Antibody variants against an autophagy-related protein

This site on an autophagy-related protein posed a mixed chemical problem. Lysines and an arginine lay among nonpolar and aromatic side chains, spread over strands, loops and a helix. An antibody covering such a surface displaces water, and must compensate the polar groups it buries while fitting the shape of the rest.

Target sequence: MNPVTHFKVICEKADRTDIPTIDKKKYLVPSDLTVGQFVYVIRKRIKLAPEKAIFIFVDEILPPTAALMSAIYEEHKDEDNFLYVSYSGENTFGQKGWVELPSDA

Starting antibody Fv: VH: EVQLVQSGAEVKKPGASVKVSCKASGYTFTNYEIHWVRQAPGQGLEWIGGISPDNGNTKYRQKFQGRVTMTADTSTSTVYMELSSLRSEDTAVYYCARMEDIDGPGGDDDPEHVWGQGTLVTVSS VL: DVQVTQSPSSLSASVGDRVTITCRSSQSISDGGGISFLSWYLHKPGKAPQLLIYEASSRASGVPDRFSGSGSGTDFTLTISSLQPEDFATYYCMQHYSAPLTFGQGTKVEIK

In silico complex, binder last:
């Protein structure tokens, strides 16, 4: 039997966004949760109005909403075994509007 | 500061109902479950149930199912626990608590654990 | 339902003693990644319960270093390395792996 596993995530507001600050930063995330589902949890906790957007970033990259958080964790976890995630009201890390990653990346 | 403040002691007769309130302050009320735990004289801690204030969803221990109702009023940040058909064995101190969440990816890795001061409910004829 | 059983039900000890309390669950309350859904509480008459340990081994904020927890799966231990006067109380383990939340029956630590 392979019970659901959990892993630890720290989720913080990106510095330049005007969306509400979250009151709880540390999460135990189940291995079967998608990025989109995690975004929904964050949206609920900050009480974000339905018409307002929210995005999460890992290492300044916007992960696909269909990806598993566990896959993101295994690829991007810190040496302290936490996955560090930022959230923002904008889909570009640290700037307004859409900003594509550099083409040579 | 996170606080849970409960209503005062109650004395009830068998067959009556009691409704205990638990007012939350110092945090976003709808983001955390509230649980109810009691301790009867000479007994250990017994979980009664819990409520998610954002949607009103409840879970009750089976022995209380049908006798307990938990509700939340988001406008006053208050949870209520009503216990009906009281018996002498329901005499206990009743606590509300912000404890580890049961549902969703919100488990506590560094819990901000808060309990109310307790409400003595005495059931006697 | 997941049951948790504590041992011993009571003990007598002196200030400075090492105290060990065990908690056993009726089924594993650890996930496949090793996270254990087991908390320890201290409870004194007339006061609300106080969280000591969460996730079996993590000390809650403000809890002195003399309190430690260990274990995984079904077997868990709370240790008080050097008992202090304020530590005479009843201790409970609690599982929150699944509803209903269940407490152990308690371990009363009394002054010898």

All structures and outcomes here came from computational prediction rather than measurement, so real binding may differ. Heavy- and light-chain residues carry the prefixes H: and L:, and target residues carry none. Numbering is sequential along each chain.

In the starting model, CDR-H1 and CDR-H2 met the region around Lys44, Arg45 and Lys47. CDR-H3 reached Lys8, Lys24 and Val41, while CDR-L1 gathered around His6.

(1) H:G107R, in CDR-H3, ranked higher than the start and became the running best. The glycine had only grazed Leu28, whereas the arginine rested against it. Arginine has a hydrocarbon stem that can cover a leucine while its charged tip stays in water. Replacing glycine may also have restricted the loop's flexibility, so the new contact need not be the whole explanation.

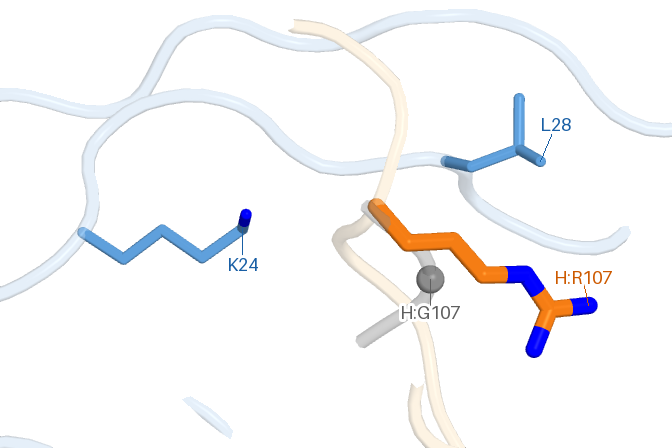
H:G107R near Lys24 and Leu28, with the old residue in gray, the new one in orange and target residues in blue. Each close-up shows one of several predicted models, with close polar atoms joined by dashes; some don't hold up in repeat predictions, and the text doesn't count them.

(2) H:E112D, also in CDR-H3, scored about level with the running best and was not kept. Neither acid held a lasting contact with the target. The replacement preserved the charge and removed only a methylene group, which apparently mattered little in this setting.

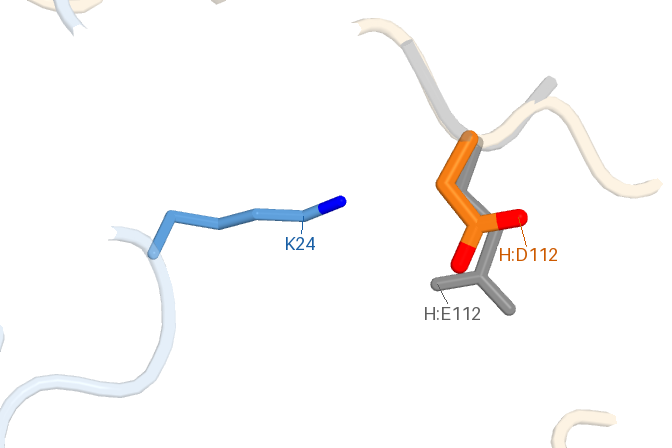
H:E112D, shown with the target's Lys24.

(3) H:D108V and H:E112D, made together in CDR-H3, were predicted to stabilize the complex, and both were carried forward. In the running best, H:Asp108 had merely brushed Lys26; the valine lay against Lys24. H:Asp112 now formed a salt bridge with that lysine, and H:Asp109 gained a main-chain hydrogen bond to the backbone of Lys26. Lys24 thus had suitable partners for both its nonpolar stem and its charged tip. Since H:E112D alone had been neutral, the gain probably needed the valine, but whether valine alone would have sufficed was not tested.

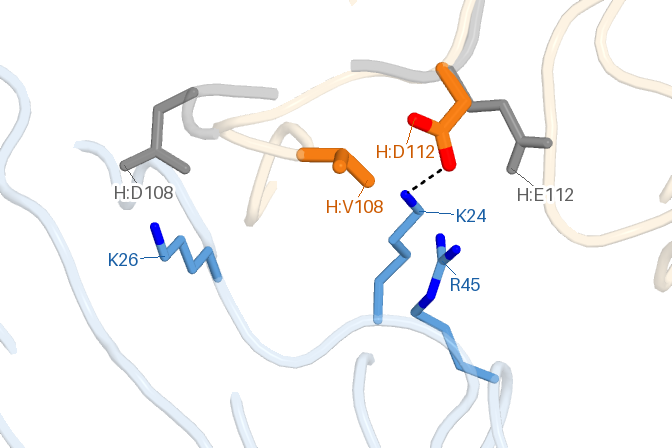
H:D108V and H:E112D with Lys24, Lys26 and Arg45, the earlier binder superimposed on the new pose.

(4) H:D109Y, in CDR-H3, gave a poorer predicted binder and was set aside. Like the aspartate, the tyrosine touched Lys8, Lys26, Tyr27 and Leu28 and kept the backbone bond to Lys26. Elsewhere, H:Asp101 gained a salt bridge with Arg45, but hydrogen bonds from H:Asn31 to Lys47 and from H:Tyr32 to Arg45 disappeared. Those losses, or the removal of negative charge beside the lysines, may explain the decline.

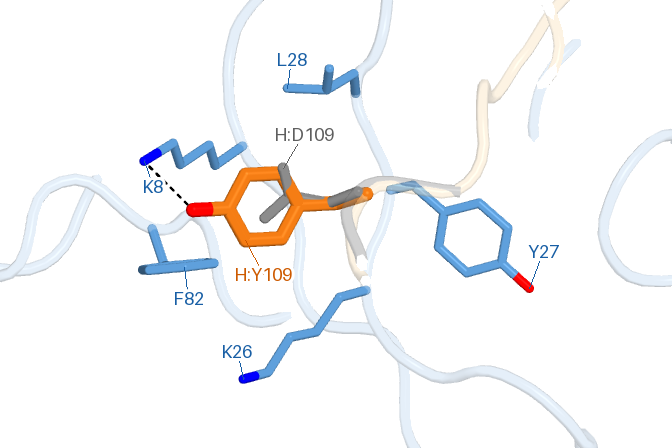
H:D109Y among Lys8, Lys26, Tyr27, Leu28 and Phe82.

(5) With H:G106I in CDR-H3, the design scored far above the running best and took its place. Glycine had made only glancing contact with Tyr27, Leu28 and Pro30. Isoleucine settled against Tyr27, Val29 and Val41, spanning strand and helix. H:Val108 also reached Tyr27 and L:Ile35 reached Lys8, although H:Pro105 left Leu33. Burying a branched hydrocarbon in a nonpolar patch that glycine could not fill was the likely source of the large gain.

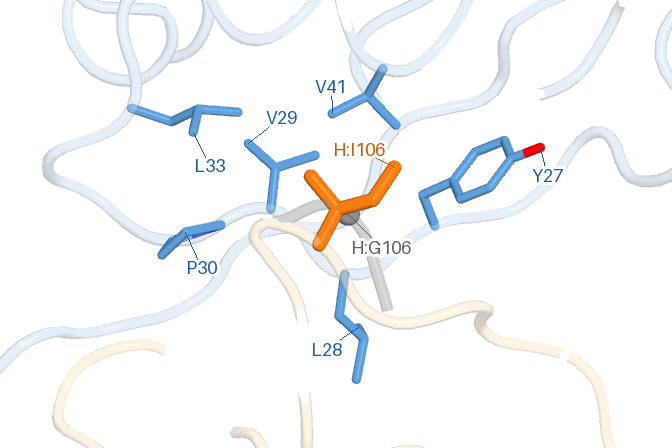
H:G106I with Tyr27, Leu28, Val29, Pro30, Leu33 and Val41.

(6) H:R107W, at the neighbouring position, was expected to reduce affinity, so arginine stayed. Both residues bonded to Leu28 backbone to backbone, and tryptophan added packing against it, which arginine by now lacked. H:Thr28 met Lys47 and H:Ile106 met Phe38, while H:Asn31 lost its bond to Lys47 and L:Ile35 lost touch with Lys8. These mixed changes did not clearly explain the result, but covering Leu28 was evidently not enough.

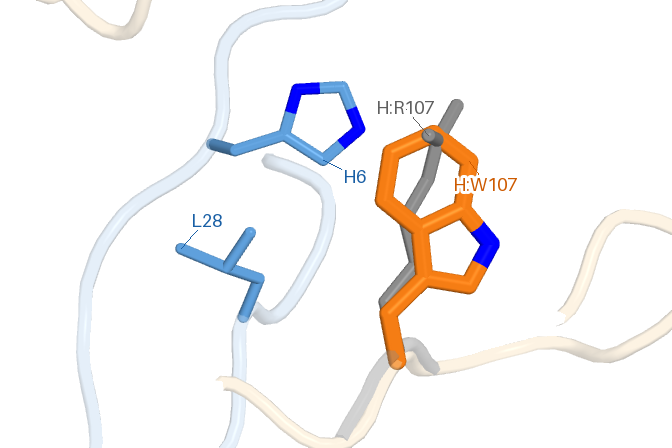
H:R107W beside His6 and Leu28.

(7) L:D31L, in CDR-L1, ranked far lower than the running best and was dropped. The aspartate had lain against Thr5 and hydrogen-bonded to both the backbone and the side chain of His6. Leucine touched His6, but its side chain cannot form such bonds. L:Phe37 also lost contact with His6. New contacts from H:Thr28 to Lys47 and from the H:Asp110 backbone to Lys24 did not compensate, suggesting that the polar grip on His6 anchored this loop.

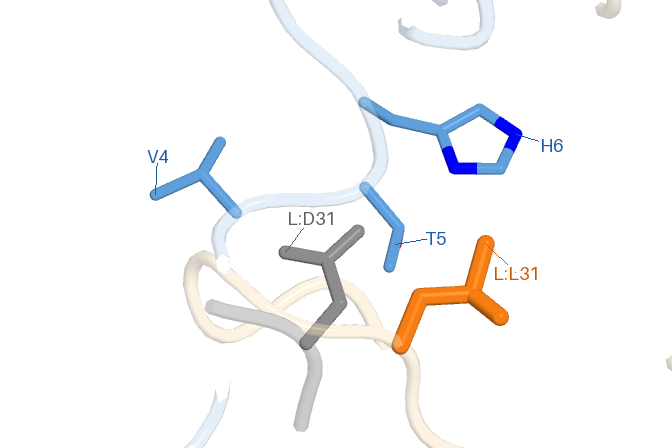
L:D31L with Val4, Thr5 and His6.

(8) The CDR-H3 replacement H:D110T was predicted to destabilize the complex and was not adopted. Aspartate had sat against Lys24 and formed a salt bridge with it, whereas threonine only skimmed Lys26. Losing the charge pair was the probable cost, even with H:Asp112 available to the same lysine.

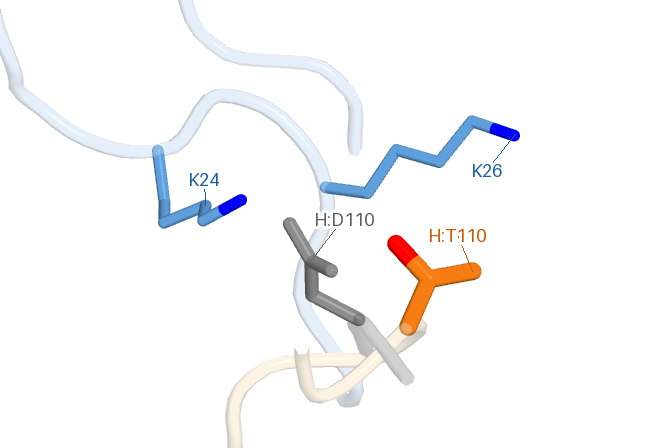
H:D110T near Lys24 and Lys26.

(9) H:N31G in CDR-H1, combined with L:H96T in CDR-L3, scored below the running best, and neither was kept. The asparagine had hydrogen-bonded to Asp23, Lys47 and the backbone of Arg45, and had leaned on that arginine. Glycine retained only the bond from its own backbone to Arg45. The H:Thr30 bond to Lys47 and the L:Ile35 contact with Lys8 also went. Neither L:His96 nor L:Thr96 engaged the target steadily, making the heavy-chain replacement the likelier cause, though the two were not separated.

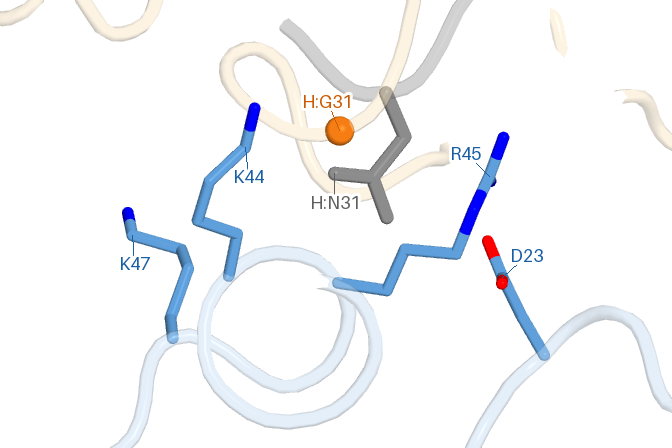
H:N31G with Asp23, Lys44, Arg45 and Lys47.

(10) L:I35E, in CDR-L1, ranked lower, leaving the running best unchanged. Isoleucine had touched His6, Lys8 and Leu28. Glutamate kept His6 and Leu28 but lost Lys8, forming no salt bridge despite the opposite charge. It probably paid for being partly withdrawn from water beside a leucine without gaining a partner.

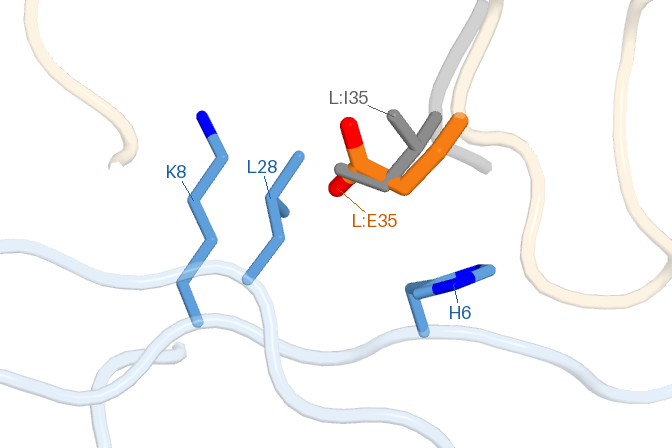
L:I35E beside His6, Lys8 and Leu28.

(11) L:I35M, at the same position, left predicted affinity essentially unchanged, and isoleucine was retained. Methionine gave up His6 but stayed against Lys8 and Leu28. Read alongside the glutamate design, this suggested that nonpolar character mattered more here than exact shape.

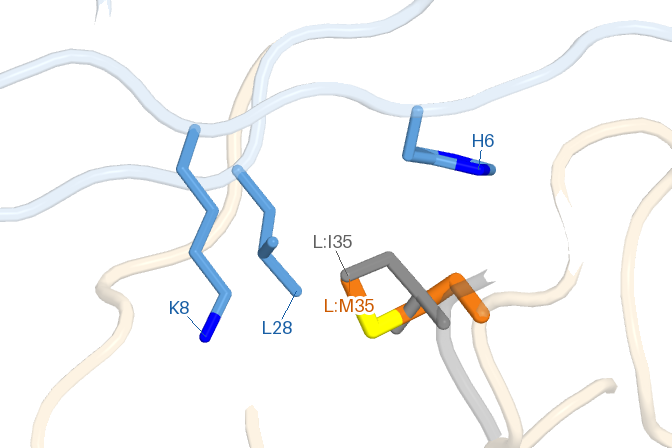
L:I35M beside His6, Lys8 and Leu28.

(12) The design carrying H:D109N in CDR-H3 was a poorer predicted binder and was discarded. In the running best, the aspartate formed a salt bridge with Lys8, shared a backbone bond with Lys26 and lay along Lys26, Tyr27 and Leu28. Asparagine kept only the Leu28 contact. Because it is similar in size but neutral, and tyrosine had also ranked lower, charge seemed important at this position.

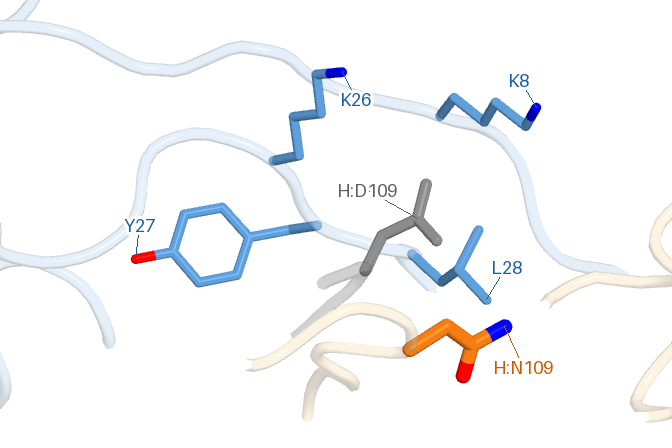
H:D109N with Lys8, Lys26, Tyr27 and Leu28.

(13) L:F37V, in CDR-L1, was expected to reduce affinity sharply and was not carried forward. The phenylalanine ring had rested on His6, whereas valine found no stable contact with the target. H:Arg107 regained packing against Leu28, but this did not offset the loss. Valine was probably too short to stand in for a broad aromatic face.

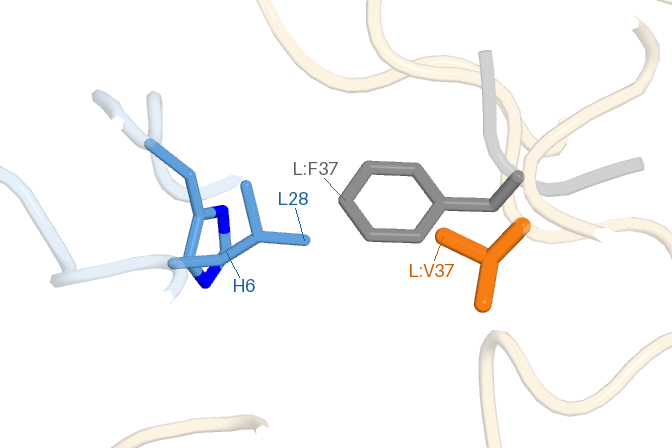
L:F37V near His6 and Leu28.

(14) L:F37Y ranked about the same as the running best, which kept its phenylalanine. Tyrosine hydrogen-bonded to His6 in place of the earlier packing, and L:Tyr97 gained contact with Pro3. However, L:Asp31 lost its bond to the His6 side chain, H:Asn31 its bond to Lys47, and H:Tyr32 its contact with Lys24. Keeping a ring apparently preserved the reach to His6, with gains and losses roughly cancelling.

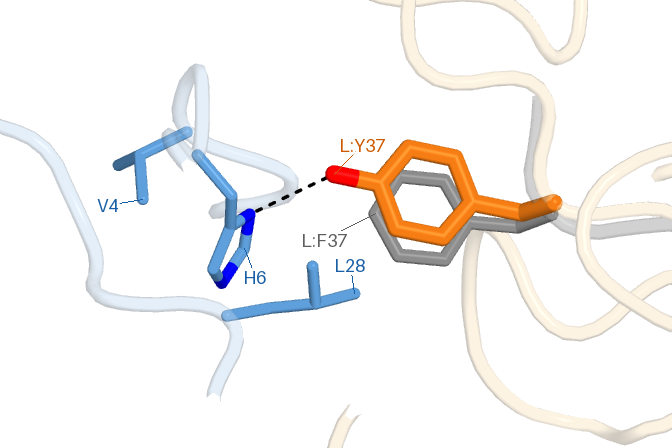
L:F37Y with Val4, His6 and Leu28.

(15) H:D54E, in CDR-H2, scored on a par with the running best and was not taken up. Both acids formed a salt bridge with Lys44, whose flexible side chain could presumably accommodate either length.

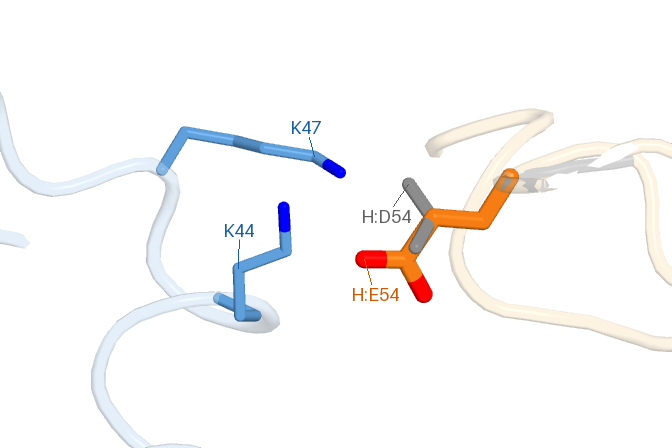
H:D54E near Lys44 and Lys47.

The best overall was design 5, which carried H:G106I, H:G107R, H:D108V and H:E112D. It ranked far higher than the start, and its interface was predicted with confidence.

Final sequence: VH: EVQLVQSGAEVKKPGASVKVSCKASGYTFTNYEIHWVRQAPGQGLEWIGGISPDNGNTKYRQKFQGRVTMTADTSTSTVYMELSSLRSEDTAVYYCARMEDIDGPIRVDDPDHVWGQGTLVTVSS VL: DVQVTQSPSSLSASVGDRVTITCRSSQSISDGGGISFLSWYLHKPGKAPQLLIYEASSRASGVPDRFSGSGSGTDFTLTISSLQPEDFATYYCMQHYSAPLTFGQGTKVEIK

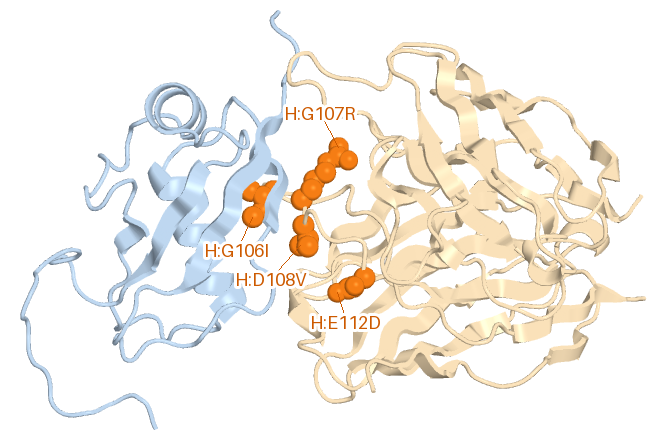
The whole final complex, with the target in pale blue, the binder in pale orange and side chains that differ from the start as orange spheres.

For this target, the predictions favored a nonpolar core flanked by acids. In CDR-H3, that meant H:Ile106 against Tyr27, Val29 and Val41, with H:Asp109 facing Lys8 and H:Asp110 facing Lys24. H:Val108 and H:Asp112 were favored as a pair around Lys24, and H:Arg107 was preferred to glycine or tryptophan. Around His6, the models favored the hydrogen-bonding L:Asp31, an aromatic ring at L:37, and isoleucine or methionine at L:35. On the helix side, either acid served at H:54, and the polar network of H:Asn31 appeared worth keeping. The predictions argued against neutralizing H:Asp109 or H:Asp110, placing an acid at L:35 and, most strongly, trading L:Asp31 or L:Phe37 for the aliphatic residues tried.